Q: A tyrosine on one of the target's strands has both helices of a 73-residue minibinder gathered around it. The target is an OmpH family outer membrane protein from unclassified Zetaproteobacteria, possibly a single domain.

Target sequence: MNIRMLIPGMLAFGLLASSGAGAAEMKIVYVDVKSAIENTAKFRDGLQHLEGIKNAKQKELEGLRDKINQMDKDLLNQSMAMSPDKLAEKQQEVDDMKTDFQRKLQDAQRAMELEKNRLLQGVYTKFGEKIQEFAAKKGYDYILTKPSVLYVKPALDVTDEVTKLLDASK

Starting binder: MFDDDDPGFRFFDFPFGDSPEFLIRYDERLARRAIREIRELLRRPSSPSTDRQIEELIRILFLVKAELEELRR

The predicted pose of the binder on its target:
């Protein structure tokens, strides 16, 4: 079927498209999205914040583990001098601390995963919003993704320009 | 007795590339756009210019499909 035969209303629309499209080569460029985002100041600041939280939680958990291990060692060393009732009471206290440690570890892991996902969703959402505006301003018809190891000519690689765009926006 | 090998110390790694879902969705949007543009160009009178644009869009689709296959492995 010939497209021309379909067209009274589409001629008006098609003529607008035809007048805009006819002469120019498509402008196709490439972005390493992972690198573009990871090199932004906002992402690096977010990672630095996450690393600070991770280190504080890790230090807290190490302290709790060391305390529990010391209490286990002390209980073993003192067991022959305790009544059966006292020994059972102290063992229950240690067991309760071990349960609390496991709960705190799981909570810390969940909290860190949530914060990581919030950071990633925030930066990818901004990328999605800005990349269309960037393409329009630069006259790019397509911005294709590429893996970090793929070489493209520098004139076709917009990774650094996208990093600058993302850092310039709020 | 707790051990220094506790999985908690290893679970705080922060790998950026563990979730390719954004890149998959981005590439899927590119493919849908390219398909839509091919359909629009096929509605117009054939010309050397529209034929070149269709050829380029088909090449883009092959590149995007190859990237999607890698991301989905």
């Amino acid at each position: 079927m010939n497209i021309r035969m379909l067209i009274p209303g589409m001629l008006a629309f098609g003529l607008l498209a035809s007048s805009g499209a006819g002469a120019a080569e498509m402008k196709i460029v490439y972005v390493d999205v992972k690198s573009a985002i990871e090199n932004t100041a906002k992402f690096r600041d977010g990672l630095q914040h996450l690393e600070g939280i991770k280190n504080a939680k890790q230090k807290e958990l190490e302290g709790l583990r060391d305390k529990i291990n010391q209490m286990d060692k002390d209980l073993l060393n003192q067991s022959m001098a305790m009544s059966p009732d006292k020994l059972a009471e102290k063992q229950q206290e240690v067991d309760d601390m071990k349960t609390d440690f496991q709960r705190k570890l799981q909570d810390a892991q969940r909290a860190m995963e949530l914060e990581k996902n919030r950071l990633l969703q925030g930066v990818y959402t901004k990328f999605g919003e800005k990349i269309q505006e960037f393409a329009a301003k630069k006259g790019y018809d397509y911005i294709l993704t590429k893996p970090s190891v793929l070489y493209v000519k520098p004139a076709l690689d917009v990774t650094d320009e996208v990093t600058k765009l993302l850092d310039a926006s709020k | 007795m707790f051990d220094d090998d506790d999985p908690g110390f290893r679970f705080f790694d922060f790998p950026f590339g563990d979730s390719p879902e954004f890149l998959i969705r981005y590439d899927e949007r590119l493919a849908r756009r390219a398909i839509r543009e091919i359909r629009e160009l096929l509605r117009r009178p054939s010309s050397p210019s529209t034929d070149r644009q269709i050829e380029e869009l088909i090449r883009i689709l092959f590149l995007v499909k190859a990237e999607l296959e890698e991301l989905r492995r």

How do they fit together?

A: All structures and binding effects here are computed estimates, untested by experiment. That tyrosine, Tyr142, meets binder Leu30, Arg33, Ala34 and Glu37 from the first helix, and Leu57 and Ile60 from the second. The binder's opening loop lays phenylalanines along the target's helices. This is the initial working design, against which edits are judged until something replaces it.

Q: What does G8I/E37Y do?

A: It comes out far behind in the prediction and is dropped. Binder Glu37 originally hydrogen-bonds to target Tyr142, while Gly8, in the loop, has no lasting partner. The variant cannot be placed reliably, so losing that bond or glycine's flexibility is only a possible cause.

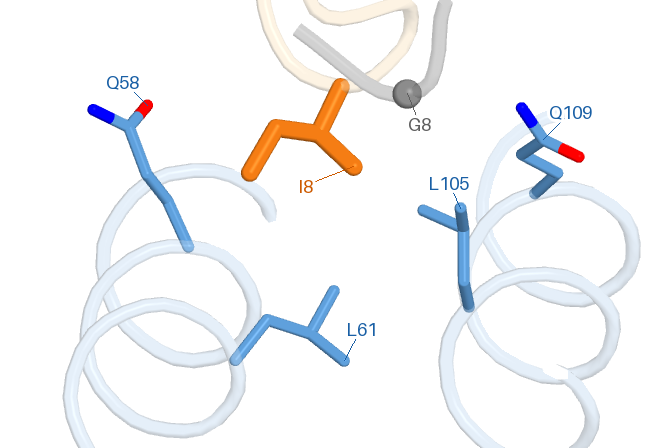
G8I, with the old residue gray, the new one orange, and target Gln58, Leu61, Leu105 and Gln109 blue. These views use one predicted model apiece and draw its polar contacts as dashes; the text follows the consensus of the predictions, so the two can differ.

Q: How about F2M/R33I/E56L?

A: By the model, it is much less likely to bind, and its placement is uncertain. Beforehand, binder Phe2 rests against target Arg65, Ile68, Lys98 and Phe101, Arg33 hydrogen-bonds to the backbone of target Asp141, and second-helix Glu56 lies against target Met26 and Ile28. Three contact areas change together, so blame cannot be assigned.

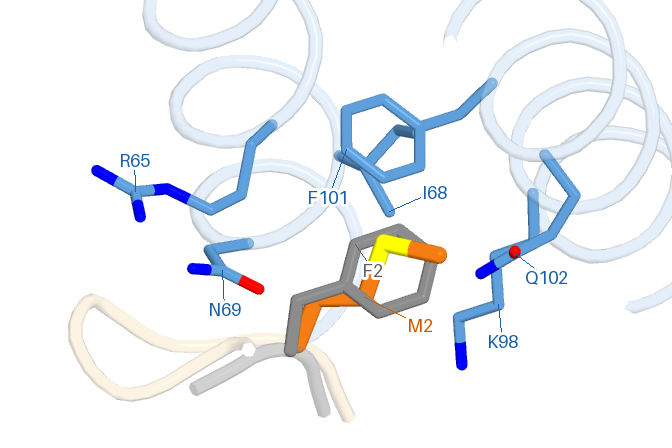
F2M beside target Arg65, Ile68, Lys98 and Phe101.

Q: And Y26F/A34F/R43S, in the first helix?

A: That is computed to be strongly unfavorable, with no dependable bound arrangement. Binder Tyr26 loses the hydroxyl that presumably makes its hydrogen bond to the backbone of target Ile143, and a ring replacing Ala34 may crowd target Tyr142. Binder Arg43 has no regular contact to lose.

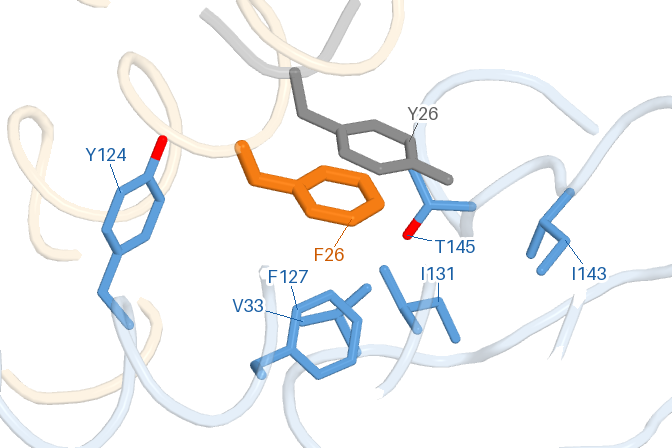
Y26F with target Phe127, Ile143 and Thr145.

Q: What happens with F2Y/I60K?

A: The prediction puts it far behind, without a trustworthy complex. Binder Ile60 normally sits against target Ile28 and Tyr142, a largely nonpolar spot where lysine's charge could be costly. The hydroxyl added to binder Phe2 may also contribute.

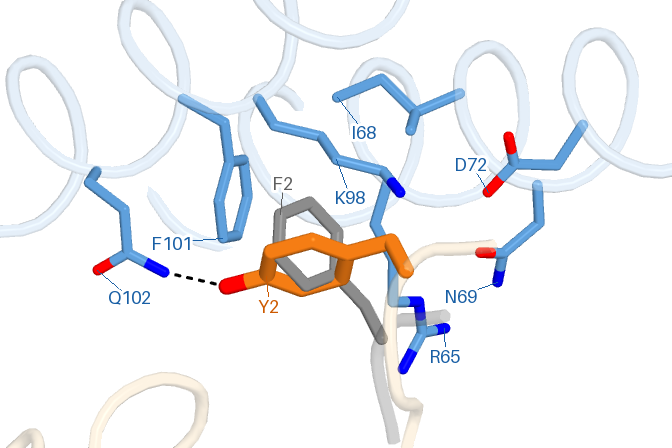
F2Y among target Arg65, Asn69, Lys98 and Phe101.

Q: How does D27L/E37R/S49E fare?

A: It is far less likely to bind, by the model. The binder's first helix loses hydrogen bonds from Asp27 to target Thr145, and from Glu37 and Ala34 to target Tyr142; Leu27 and Arg37 merely graze those partners. On the second helix, Glu49 meets target Ala23 and Glu67 bonds to target Thr145, apparently too little compensation.

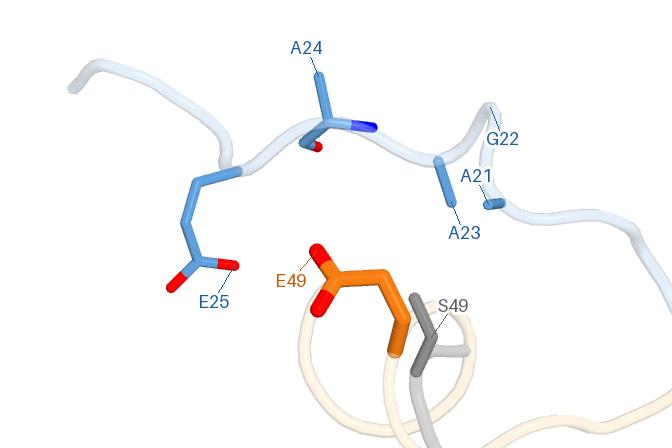
S49E near target Gly22, Ala23 and Ala24.

Q: What about F12L/L23T/R43A?

A: It comes out behind in the prediction. In the binder's loop, Phe12 spans target Lys54, Lys57, Gln58, Ala108, Gln109 and Met112, whereas leucine keeps only Lys54. Binder position 23 trades target Val33 for Thr145, and position 43 stays uninvolved. Reduced nonpolar coverage is a plausible cause.

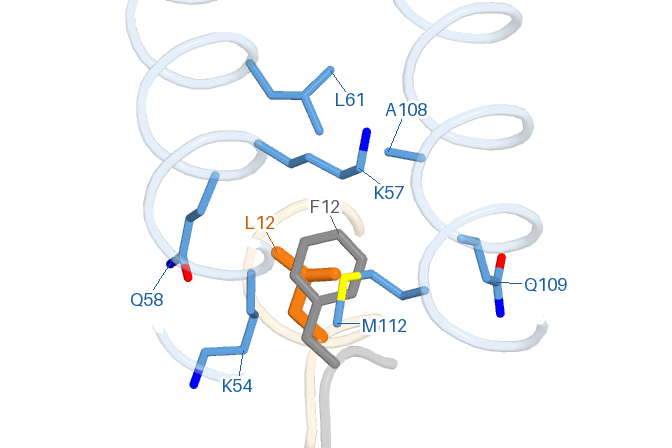
F12L with target Lys54, Lys57, Gln58 and Met112.

Q: And F12L/S19D/D27L?

A: This is computed to be unfavorable, so the start remains the working design. The binder resettles, with Leu12 reaching only target Lys54 and Met112, and Leu27 lacking the hydrogen bond to target Thr145. Those losses seem to outweigh a new backbone hydrogen bond between binder loop residue Asp19 and target Tyr124.

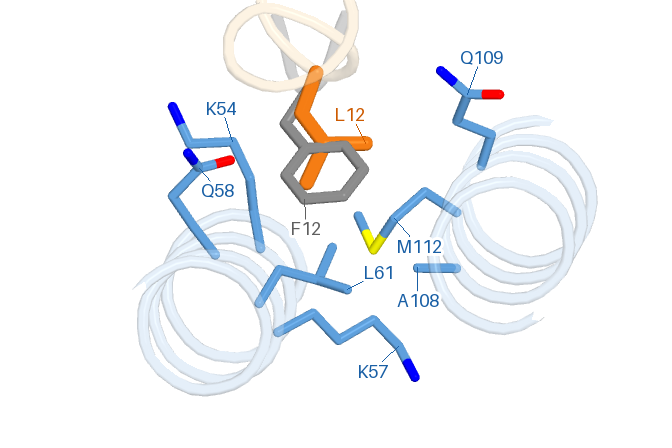
F12L beside target Lys54, Ala108, Gln109 and Met112.

Q: What does M1F/F22W do?

A: It comes out ahead in the prediction and becomes the working design. Where binder Met1 touched target Asn69, Phe1 lies against Lys98 and Phe101, taking over the lysine from binder Phe2. In the first helix, Trp22 retains target Tyr124 and Phe127 and adds a hydrogen bond to Tyr124's backbone. Tryptophan's ring offers an NH donor that phenylalanine lacks, though either edit could explain the gain.

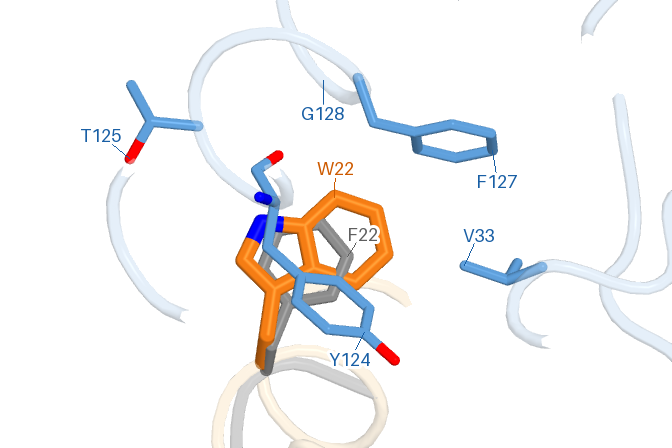
F22W with target Val33, Tyr124 and Phe127.

Q: How about F11I/D27N/E70R?

A: By the model, this is more likely to bind, and all three edits join the working design. The loop rearranges: binder Phe11 lay along target Leu61, Glu62 and Phe101, which binder Phe9 now covers, while Ile11 takes over target Lys54 and Lys57 from binder Phe12. Binder Asn27 preserves the hydrogen bond to target Thr145, and the previously idle position 70, on the second helix, reaches target Pro147. The loop may fit better this way, but no edit is isolated.

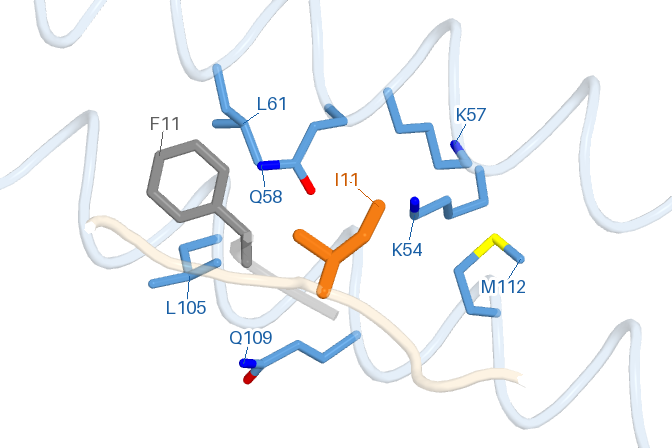
F11I near target Lys54, Lys57, Gln58 and Met112, with the old binder overlaid on the new pose.

Q: What happens with S19R/L30A?

A: The prediction is about level, and the working design stands. Unlike serine, binder Arg19 engages target Gln121 and Tyr124. Shortening binder Leu30 gives up target Leu144 and most of the contact with Tyr142. Gain and loss may cancel, or both may be minor.

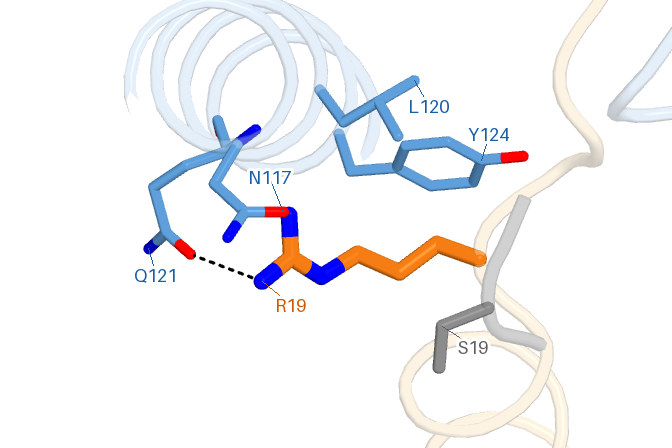
S19R beside target Leu120, Gln121 and Tyr124.

Q: And F9R/L63W/E67M?

A: It is computed to be roughly neutral and is not kept. Binder Arg9 abandons phenylalanine's broad patch on the target's helices, and the binder repositions. On the second helix, Trp63 extends beyond target Leu144 to Tyr30, Lys146 and Leu150 and bonds to Thr145's backbone. Binder Met67 exchanges glutamate's bond to target Thr145 for contact with Lys146 and Pro147. This added surface might offset the loop's loss.

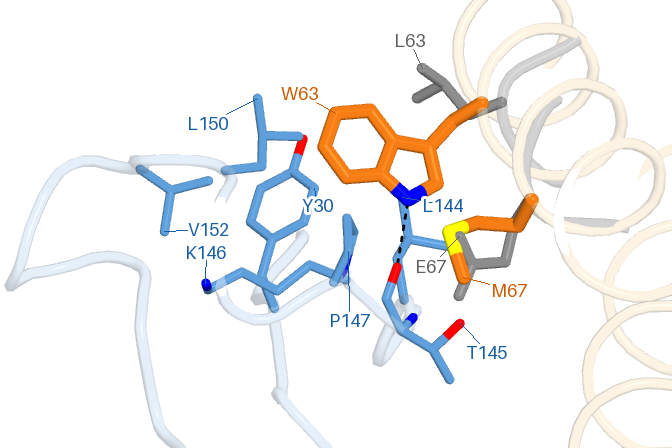
L63W/E67M with target Tyr30, Leu144, Thr145, Lys146 and Pro147.

Q: How does R10S/E21R/I60V fare?

A: By the model, it is about as likely to bind, so nothing carries forward. Binder Val60 holds target Tyr142 but no longer reaches Met26 or Ile28. Binder position 10 only brushes the target either way, and 21 stays clear. A smaller nonpolar residue at 60 appears tolerable.

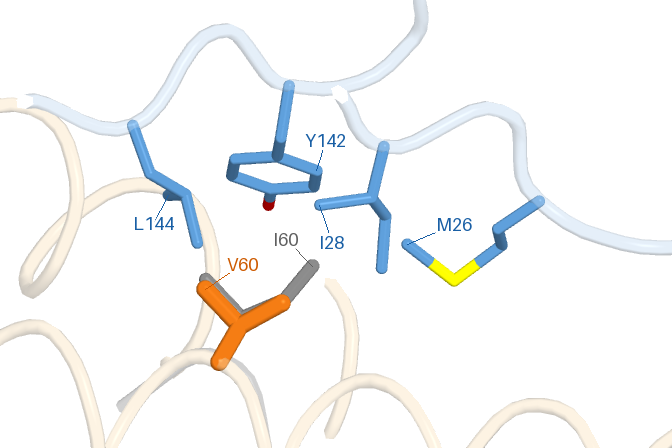
I60V among target Met26, Ile28, Tyr142 and Leu144.

Q: What about F9G/R10S/I60V?

A: This trial roughly ties in the prediction, leaving the working design unchanged. Binder Gly9 loses the ring's contacts, Ser10 hydrogen-bonds to target Gln58, and Val60 again keeps just target Tyr142. Binder Ile11 moves to target Glu62, and binder Phe12 returns to target Lys54 and Lys57, suggesting that neighbors can cover for the missing ring.

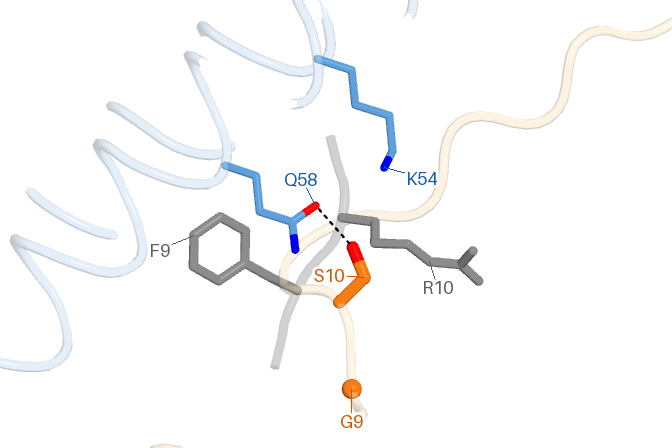
F9G/R10S near target Lys54 and Gln58, with the old binder overlaid on the new pose.

Q: What does R39T/E55R do?

A: Predicted binding hardly changes, and the edits are set aside. These binder positions, one on each helix, make no sustained contact before or after, which probably explains the indifference.

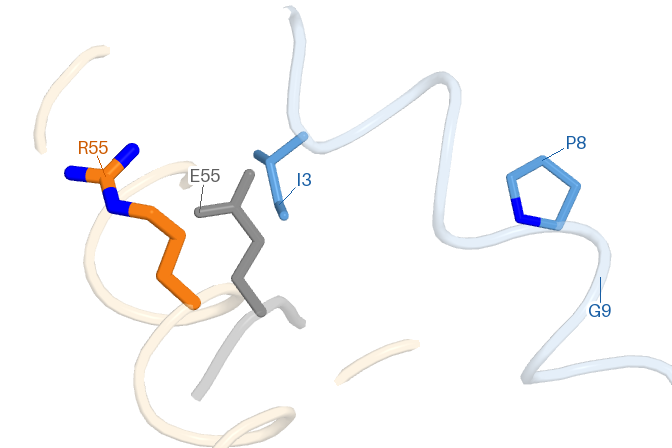
E55R with target Ile3, Pro8 and Gly9.

Q: And L41K/R44W/E55V?

A: It comes out about even in the prediction and is not adopted. Binder positions 41 and 44, around the first helix's end, lose faint contacts with target Arg4, while 55 remains free. Binder Asp51's salt bridge to Arg4 also disappears, so that pairing seems dispensable.

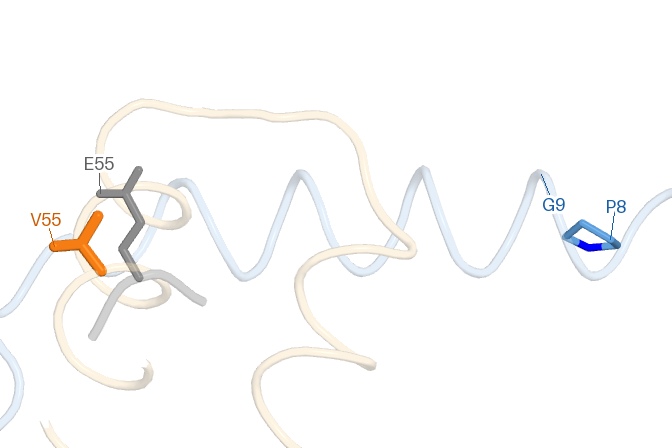
E55V beside target Pro8 and Gly9.

Q: Which design is best overall?

A: The working design carrying M1F/F11I/F22W/D27N/E70R. It comes out far ahead of the start in the prediction, with a confidently modeled interface.

Final binder: FFDDDDPGFRIFDFPFGDSPEWLIRYNERLARRAIREIRELLRRPSSPSTDRQIEELIRILFLVKAELERLRR

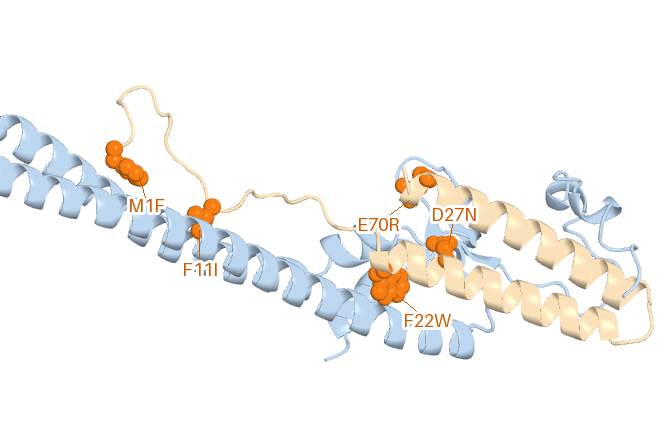
The whole final complex, with the target pale blue, the binder pale orange, and side chains differing from the start as orange spheres.

Q: What does this target want from a binder?

A: Along its helices, the predictions favor a loop of large nonpolar side chains: binder Phe1, Phe2, Phe9, Ile11, Phe12, Phe14 and Phe16. These suit the target's leucines, its Phe101 and the hydrocarbon stems of its lysines, although binder Phe9 appears replaceable when the loop rearranges.

On the binder's first helix, they favor close fit combined with hydrogen bonding: Trp22 to target Tyr124, Tyr26 to target Ile143, Asn27 to target Thr145, and Arg33 to target Asp141. Around target Tyr142, the favored binder keeps a small Ala34, a hydrogen-bonding Glu37 and nonpolar residues at 57 and 60.

The predictions argue against leucine at binder positions 12 or 27 and against tyrosine or arginine at 37, and more tentatively against bulk at 34 or charge at 60. Each warning comes from combined edits, so individual effects remain inferences.